Editing a Minibinder Against a DUF3224 Domain-Containing Protein

The target was a DUF3224 domain-containing protein.

Target sequence: MHAHATGSFSISMTPATAPQRAGRTSLGRVLLDKVYVGDLVATAKGEMLNAVTDTQGAAGYVAMEAITGVLQGREGSFVAQHAGTMAEGRQALSIVIVPHSGTGQLTGISGTLAIRIENGQHFYDIDYSLPE

Starting binder sequence: ESEEEKEERIERELEEFLRHYKVIMKMIPEMPFGPFAKKKSKPEREFLNSFLDLLKRTDRKRYRILKKMLRRR

Here is the predicted structure of the unmutated complex.
């Protein structure tokens, strides 16, 4: 089956290390805690690796987050992986569900996540599939 | 390098760390939302406390220097 879920989230970040200089770039590691509300009612824990360059507004990150809760009435967990960049006022972000990461009623879940920003608020969109 | 020059170098390093995290916080800004938004403190204060705690556990010299820098502001 295929479905779409939407809602909003909050996020808290905790540095795991002090950043380390690599040439024109500073590399960091951050722990993530998220709360999802709406069609997905869940908490998430994850880790982020990030790079901030000496050029203003230029940065990148990758992350893994383990999401646990209820997705449109189905209880379970899954892992989402992020890859994002920011440069020249533009952002690019890819978030995909890690294959075979689903548990419980979410076993076999696959799909993608997107982030929308509307009026300073962060919203998520999940397009996902489950085996019958 | 004198002890004073060493401390000034560490202070510059710590300023770079703070700028790094300020950029990262802008990529994933904290958003208060309804009954789940319990935090009223500025994200910078929460970040600074987390970073101080990290340094307190891992680098007591830099922790003390950062605390001194923050008191001067």
């Amino acid at each position: 089956m295929h479905a779409h879920a939407t809602g909003s989230f909050s996020i808290s970040m905790t540095p795991a290390t002090a950043p380390q200089r690599a040439g024109r770039t500073s590399l960091g590691r951050v722990l993530l805690d998220k709360v999802y509300v709406g069609d997905l009612v869940a908490t998430a824990k994850g880790e982020m690796l990030n790079a901030v360059t000496d050029t203003q507004g230029a940065a990148g990150y990758v992350a893994m987050e383990a999401i646990t809760g209820v997705l449109q009435g189905r209880e379970g967990s899954f892992v989402a992986q992020h890859a994002g960049t920011m440069a020249e006022g533009r952002q690019a972000l890819s978030i995909v569900i890690v294959p075979h990461s689903g548990t419980g009623q979410l076993t076999g879940i696959s799909g993608t996540l997107a982030i929308r920003i509307e009026n300073g608020q962060h919203f998520y969109d999940i397009d996902y599939s489950l085996p019958e | 390098e004198s002890e004073e020059e060493k401390e000034e170098r560490i202070e510059r390093e710590l300023e770079e760390f703070l700028r790094h995290y300020k950029v990262i916080m802008k990529m994933i800004p904290e958003m208060p939302f309804g009954p789940f938004a319990k935090k009223k403190s500025k994200p910078e204060r929460e970040f600074l406390n987390s970073f101080l705690d990290l340094l307190k556990r891992t680098d007591r010299k830099r922790y003390r220097i950062l605390k001194k820098m923050l008191r001067r502001r």

Nothing was measured in a laboratory: all structures and outcomes were computed predictions.

The first mutant carried P29H, in the binder's first helix, where the proline rested against target H122. Predicted binding held steady, and the starting design remained the baseline. The histidine also touched target H122, which gained a hydrogen bond to the backbone of binder I28. Binder H20 and Y21, however, lost hydrogen bonds to the target backbone, so gains and losses may have cancelled.

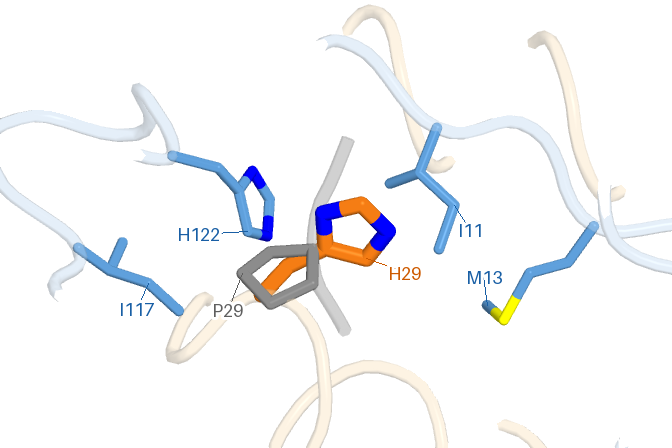
P29H beside target I11, M13, I117 and H122, with the old side chain gray, the new one orange and target residues blue. Throughout, dashed lines are the polar contacts of just the one model drawn; the text goes by what most predictions agree on, which may be fewer bonds.

I24Q+M31Y+S50T was examined next. I24, in the first helix, lay against target M48, N50 and V52; M31, in the loop, against target Q121 and H122; and S50, in the second helix, against target T14 and P15. Predicted binding was greatly diminished, and the edits were dropped. The binder could no longer be placed reliably. A polar amide among largely nonpolar neighbors is a plausible cost of I24Q, but no single edit could be blamed.

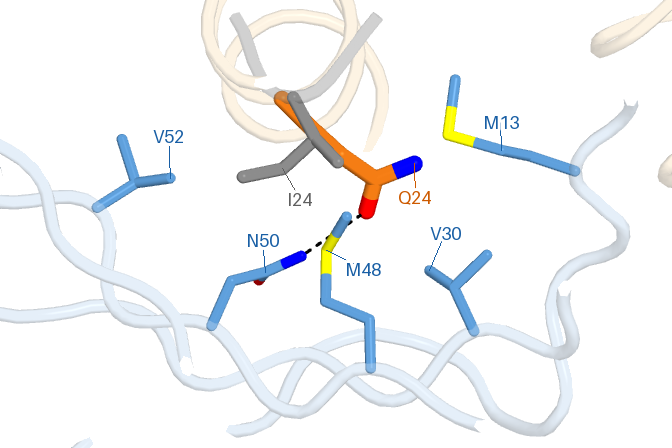
I24Q among target M13, V30, M48, N50 and V52.

F17D+M25F+K26Q altered the first helix. F17 had touched target A18 and P19, M25 had touched target M13, and K26 had no consistent partner. With these edits, the predicted association improved, and the mutant became the baseline. D17 stayed against target P19 and formed a salt bridge with target R21, F25 kept target M13, and Q26 grazed target M86 and Q91. Both the charge pairing and an aromatic ring against methionine could have helped, though neither was tested alone.

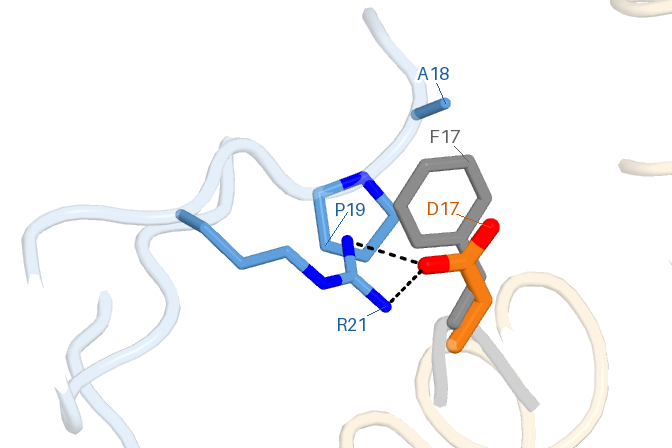
F17D beside target A18, P19 and R21.

The F47N mutant replaced a second-helix ring that covered target M13, T14 and P15. It was predicted to be the weaker binder and was discarded. N47 made no lasting contact, and nearby binder F51 lost target P15. A short, polar side chain probably could not cover this stretch of strand as the ring had.

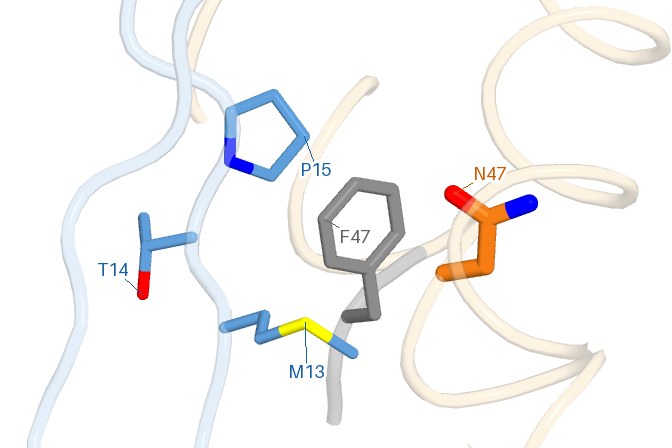
F47N beside target M13, T14 and P15.

H20I+P29N+S50E changed both helices. H20 had touched target P19, S26, L27 and V52 and hydrogen-bonded to target S26 and N50. The P29 backbone had bonded to target H122, while S50 only brushed target M13 to P15. The modelled complex appeared as stable as the baseline, which was retained. In a shifted pose, I20 kept target P19, S26 and V52, N29 hydrogen-bonded to target H122, and E50 met target T14. The new contacts may have offset the loss of the histidine's hydrogen bonds and of a salt bridge between binder E16 and target R21.

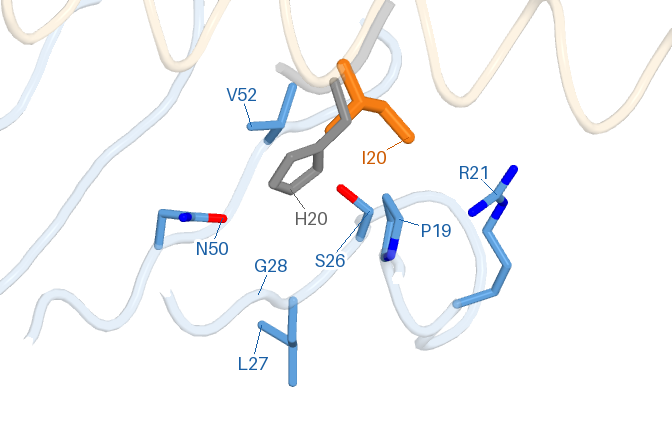
H20I among target residues including P19, S26, N50 and V52.

F33Q replaced a loop residue that had no regular contact with the target. Relative to the baseline, it was predicted to bind about the same and was not kept. The glutamine found no partner either, which probably explains why losing a large ring mattered so little.

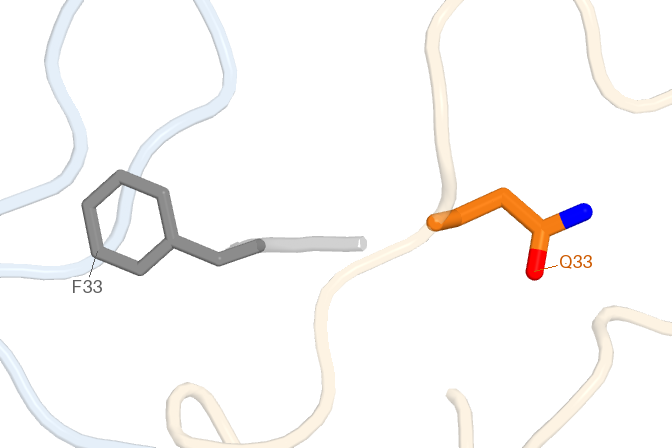
F33Q, with the old binder laid onto the new pose and no target residue near enough to draw.

L54T changed a second-helix leucine that sat against target P15, A16 and T17. Predicted binding deteriorated, so the leucine stayed. T54 made a hydrogen bond to the backbone of target P15 but gave up the leucine's packing. Covering these small residues was apparently worth more than the added bond, whose partners could otherwise bond to water.

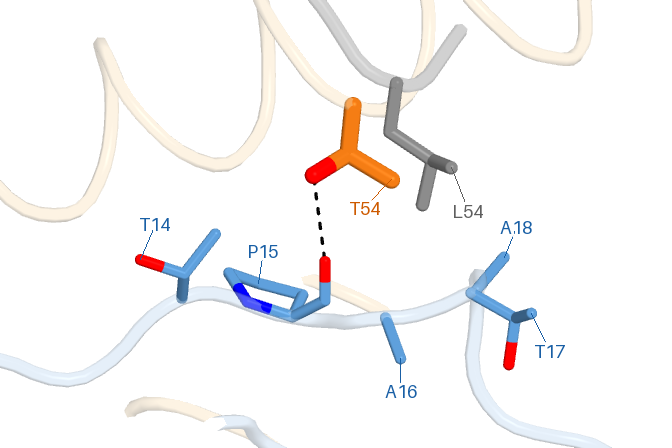
L54T beside target residues T14 through A18.

E30S was examined at a loop position where glutamate only skimmed target H122. Predicted binding was essentially unaffected, and the baseline stood. S30 touched target I11, and binder I24 regained target M48, but these contacts seemed to bring little net benefit.

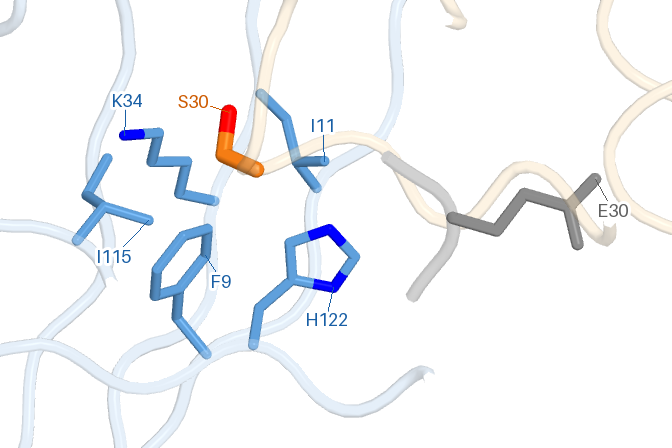
E30S near target F9, I11, K34, I115 and H122, with the old binder laid onto the new pose.

H20N removed the histidine that spanned target P19, S26, L27 and V52 and hydrogen-bonded to target S26 and N50. With this edit, the modelled association weakened, and H20 was retained. N20 touched only target S26 and V52 and made neither hydrogen bond. Isoleucine had also lacked those bonds yet reached target P19, so lost coverage may have been the greater cost, although isoleucine had come with other edits.

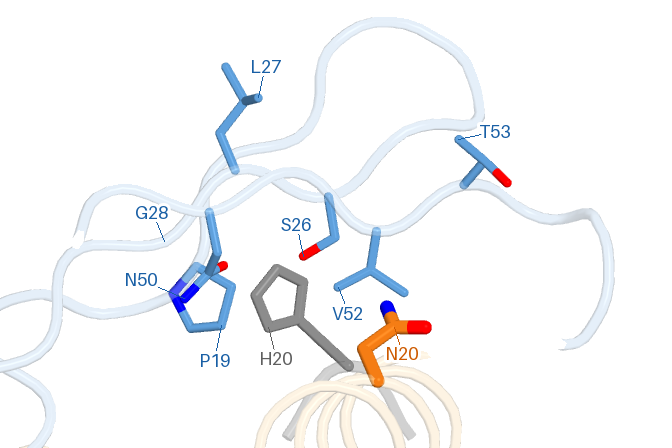
H20N among target residues including P19, S26, L27, N50 and V52.

P29H was built again, now on the baseline containing F17D+M25F+K26Q, where the proline's backbone hydrogen-bonded to target H122. It was predicted to be a far stronger binder and became the baseline. H29 lay against target H122, the backbone bond passed to binder I28, and binder I24 and Q26 gained contacts with target M13 and M86, respectively. The same arrangement at target H122 had brought no gain in the first mutant, so it cannot be the whole explanation. This time binder Y21 kept its bond to target T17, and the intervening edits may have let the helix accommodate histidine at less cost.

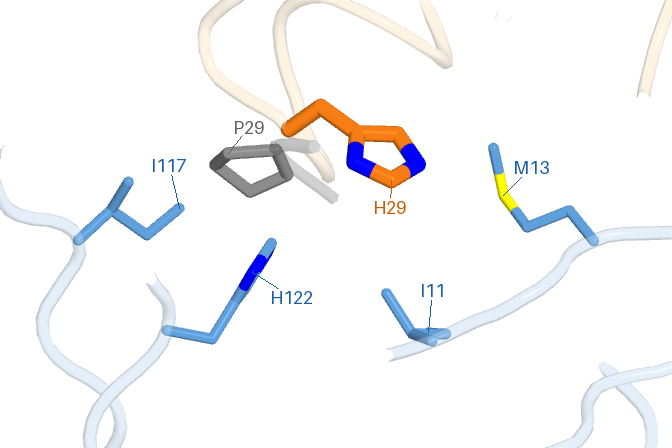
P29H beside target I11, M13, I117 and H122.

I28V shortened a first-helix side chain nestled against target M13, M48 and Y61. The computed complex appeared as stable as the baseline, and I28 stayed. V28 touched target I11 and M13 and preserved the backbone bond to target H122. A similar branched, nonpolar residue apparently served as well.

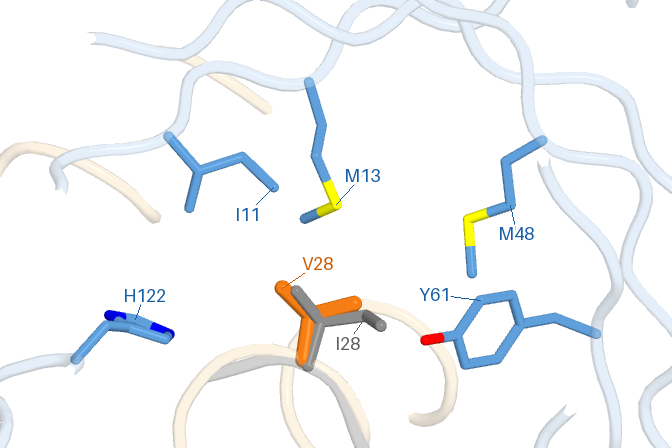
I28V among target I11, M13, M48, Y61 and H122.

H29I replaced the histidine lying against target H122. Relative to the baseline, it was expected to bind worse and was rejected. I29 met target M13 instead, while binder Q26 lost target M86 and binder E30 lost target I117. A side chain branched close to the backbone may have seated the end of the helix less well than histidine did.

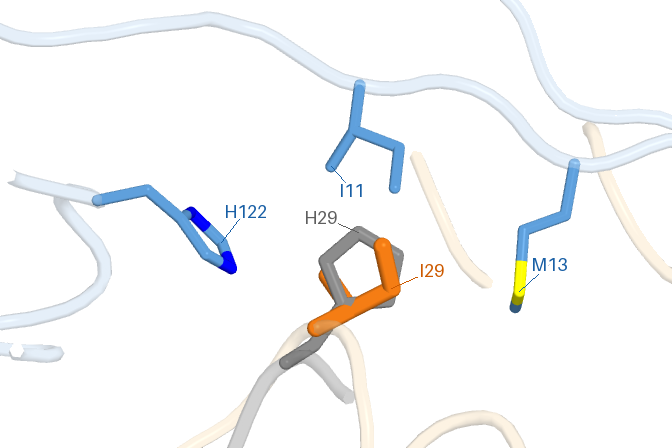
H29I beside target I11, M13 and H122.

F51L exchanged a second-helix ring that touched target P15 and A18. Predicted binding held steady, and the baseline was unchanged. L51 kept only target P15, suggesting that a smaller nonpolar side chain sufficed here.

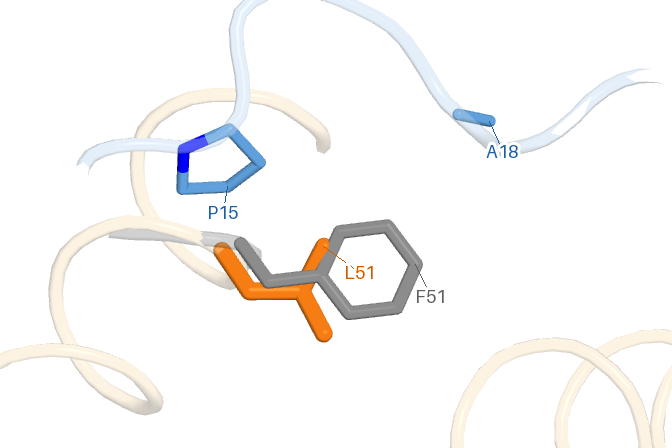
F51L beside target P15 and A18.

H20Y was examined at the histidine that contacted target P19, S26, L27, N50 and V52. Predicted binding was little affected, and the edit was not adopted. Y20 covered target P19, S26, G28, N50 and V52 and kept a hydrogen bond to target N50. Like histidine and isoleucine, and unlike asparagine, it reached target P19, supporting the inference that coverage mattered at this position.

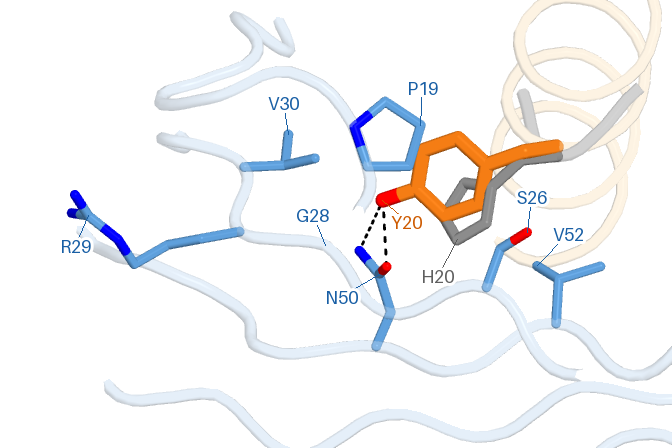
H20Y among target residues including P19, S26, G28, N50 and V52.

E30G removed a loop side chain that now rested on target I117. With this edit, the predicted association improved, and the mutant became the baseline. G30 scarcely reached target I117, while binder I28 and H29 both gained target I11 and H29 left target H122. That histidine pairing was thus apparently dispensable. Glycine's backbone freedom may have let the helix end settle differently, which would fit the lack of gain from serine, albeit on an earlier baseline.

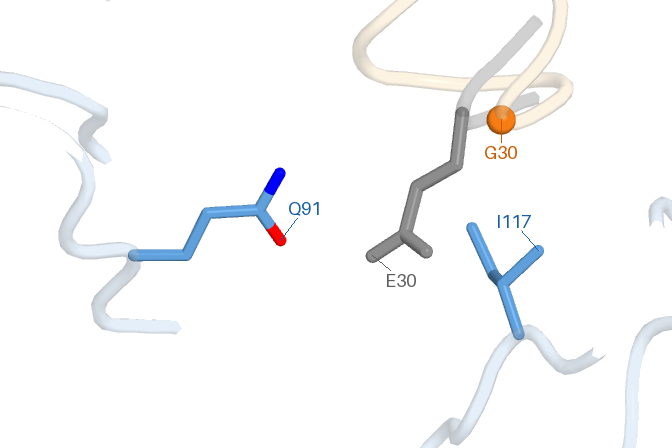
E30G near target Q91 and I117.

The Y21F mutant removed the hydroxyl from a first-helix tyrosine that touched target P19 and hydrogen-bonded to the backbone of target T17. It was predicted to be neither stronger nor weaker and was set aside. F21 lost the bond but lay against both target P15 and P19, perhaps an even trade, since aromatic rings stack well on prolines.

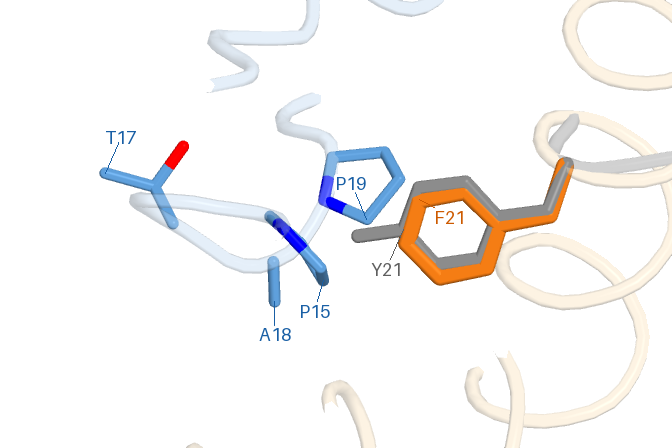
Y21F beside target P15, T17, A18 and P19.

I28V was tried again, with the isoleucine now touching target I11, M13, M48 and Y61. The modelled complex appeared as stable as the baseline, which was kept. Valine lost target Y61 but held the other three and the backbone bond to target H122, so isoleucine's extra carbon seemed to contribute little.

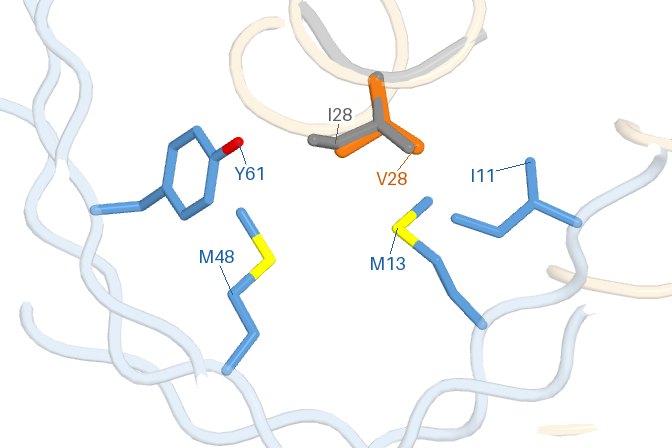
I28V among target I11, M13, M48 and Y61.

Y21F+S50G changed the tyrosine that contacted target T17 and P19, together with a second-helix serine resting on target T14. Relative to the baseline, the mutant was predicted to bind better, and both edits were kept. F21 again met target P15 and P19, while G50 only grazed target T14 and P15. Binder E46 gained a hydrogen bond to target S12, binder M31 reached target G120, and binder F51 lost target P15. Because Y21F alone had been neutral on this baseline, the gain pointed to S50G, by itself or in concert with F21. Removing the serine side chain may have let the second helix settle better along the target strand.

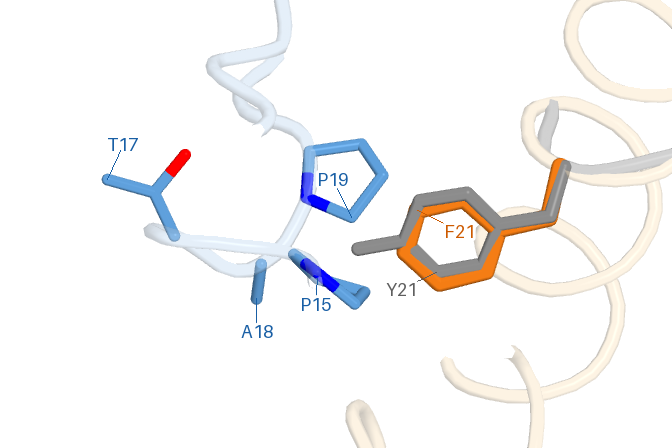
Y21F, from Y21F+S50G, beside target P15, T17, A18 and P19.

The best design overall therefore carried F17D+Y21F+M25F+K26Q+P29H+E30G+S50G. It was predicted to bind far better than the starting design, and its interface was modelled with confidence.

Final binder sequence: ESEEEKEERIERELEEDLRHFKVIFQMIHGMPFGPFAKKKSKPEREFLNGFLDLLKRTDRKRYRILKKMLRRR

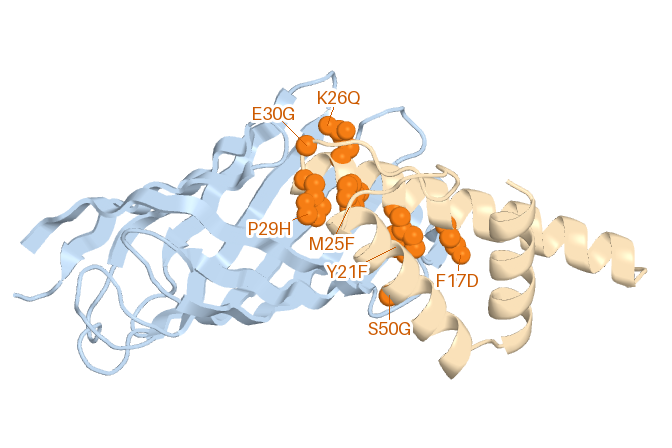
The final complex, with the target pale blue, the binder pale orange and side chains that differ from the start as orange spheres.

Against this target, the predictions favored a largely nonpolar face with a few well-placed polar groups. On the first helix, binder V23, I24, F25, M27 and I28 covered target I11, M13, M48, V52, Y61 and M86, with valine also acceptable at position 28, whose backbone bonded to target H122. Position 20 suited a side chain able to reach target P19, such as histidine or tyrosine, and position 21 an aromatic ring beside the target prolines. Acidic residues at 16 and 17 lay near target R21, although only E16 kept the salt bridge in the final design. Histidine at 29, once the earlier helix edits were present, and glycine at 30 were favored where the helix entered the loop.

On the second helix, the predictions favored large nonpolar residues at 47 and 54 over target M13 to T17, phenylalanine or leucine at 51, and glycine at 50 in the company of F21. They argued against short polar replacements at 20, 47 and 54, isoleucine at 29, and the combination I24Q+M31Y+S50T.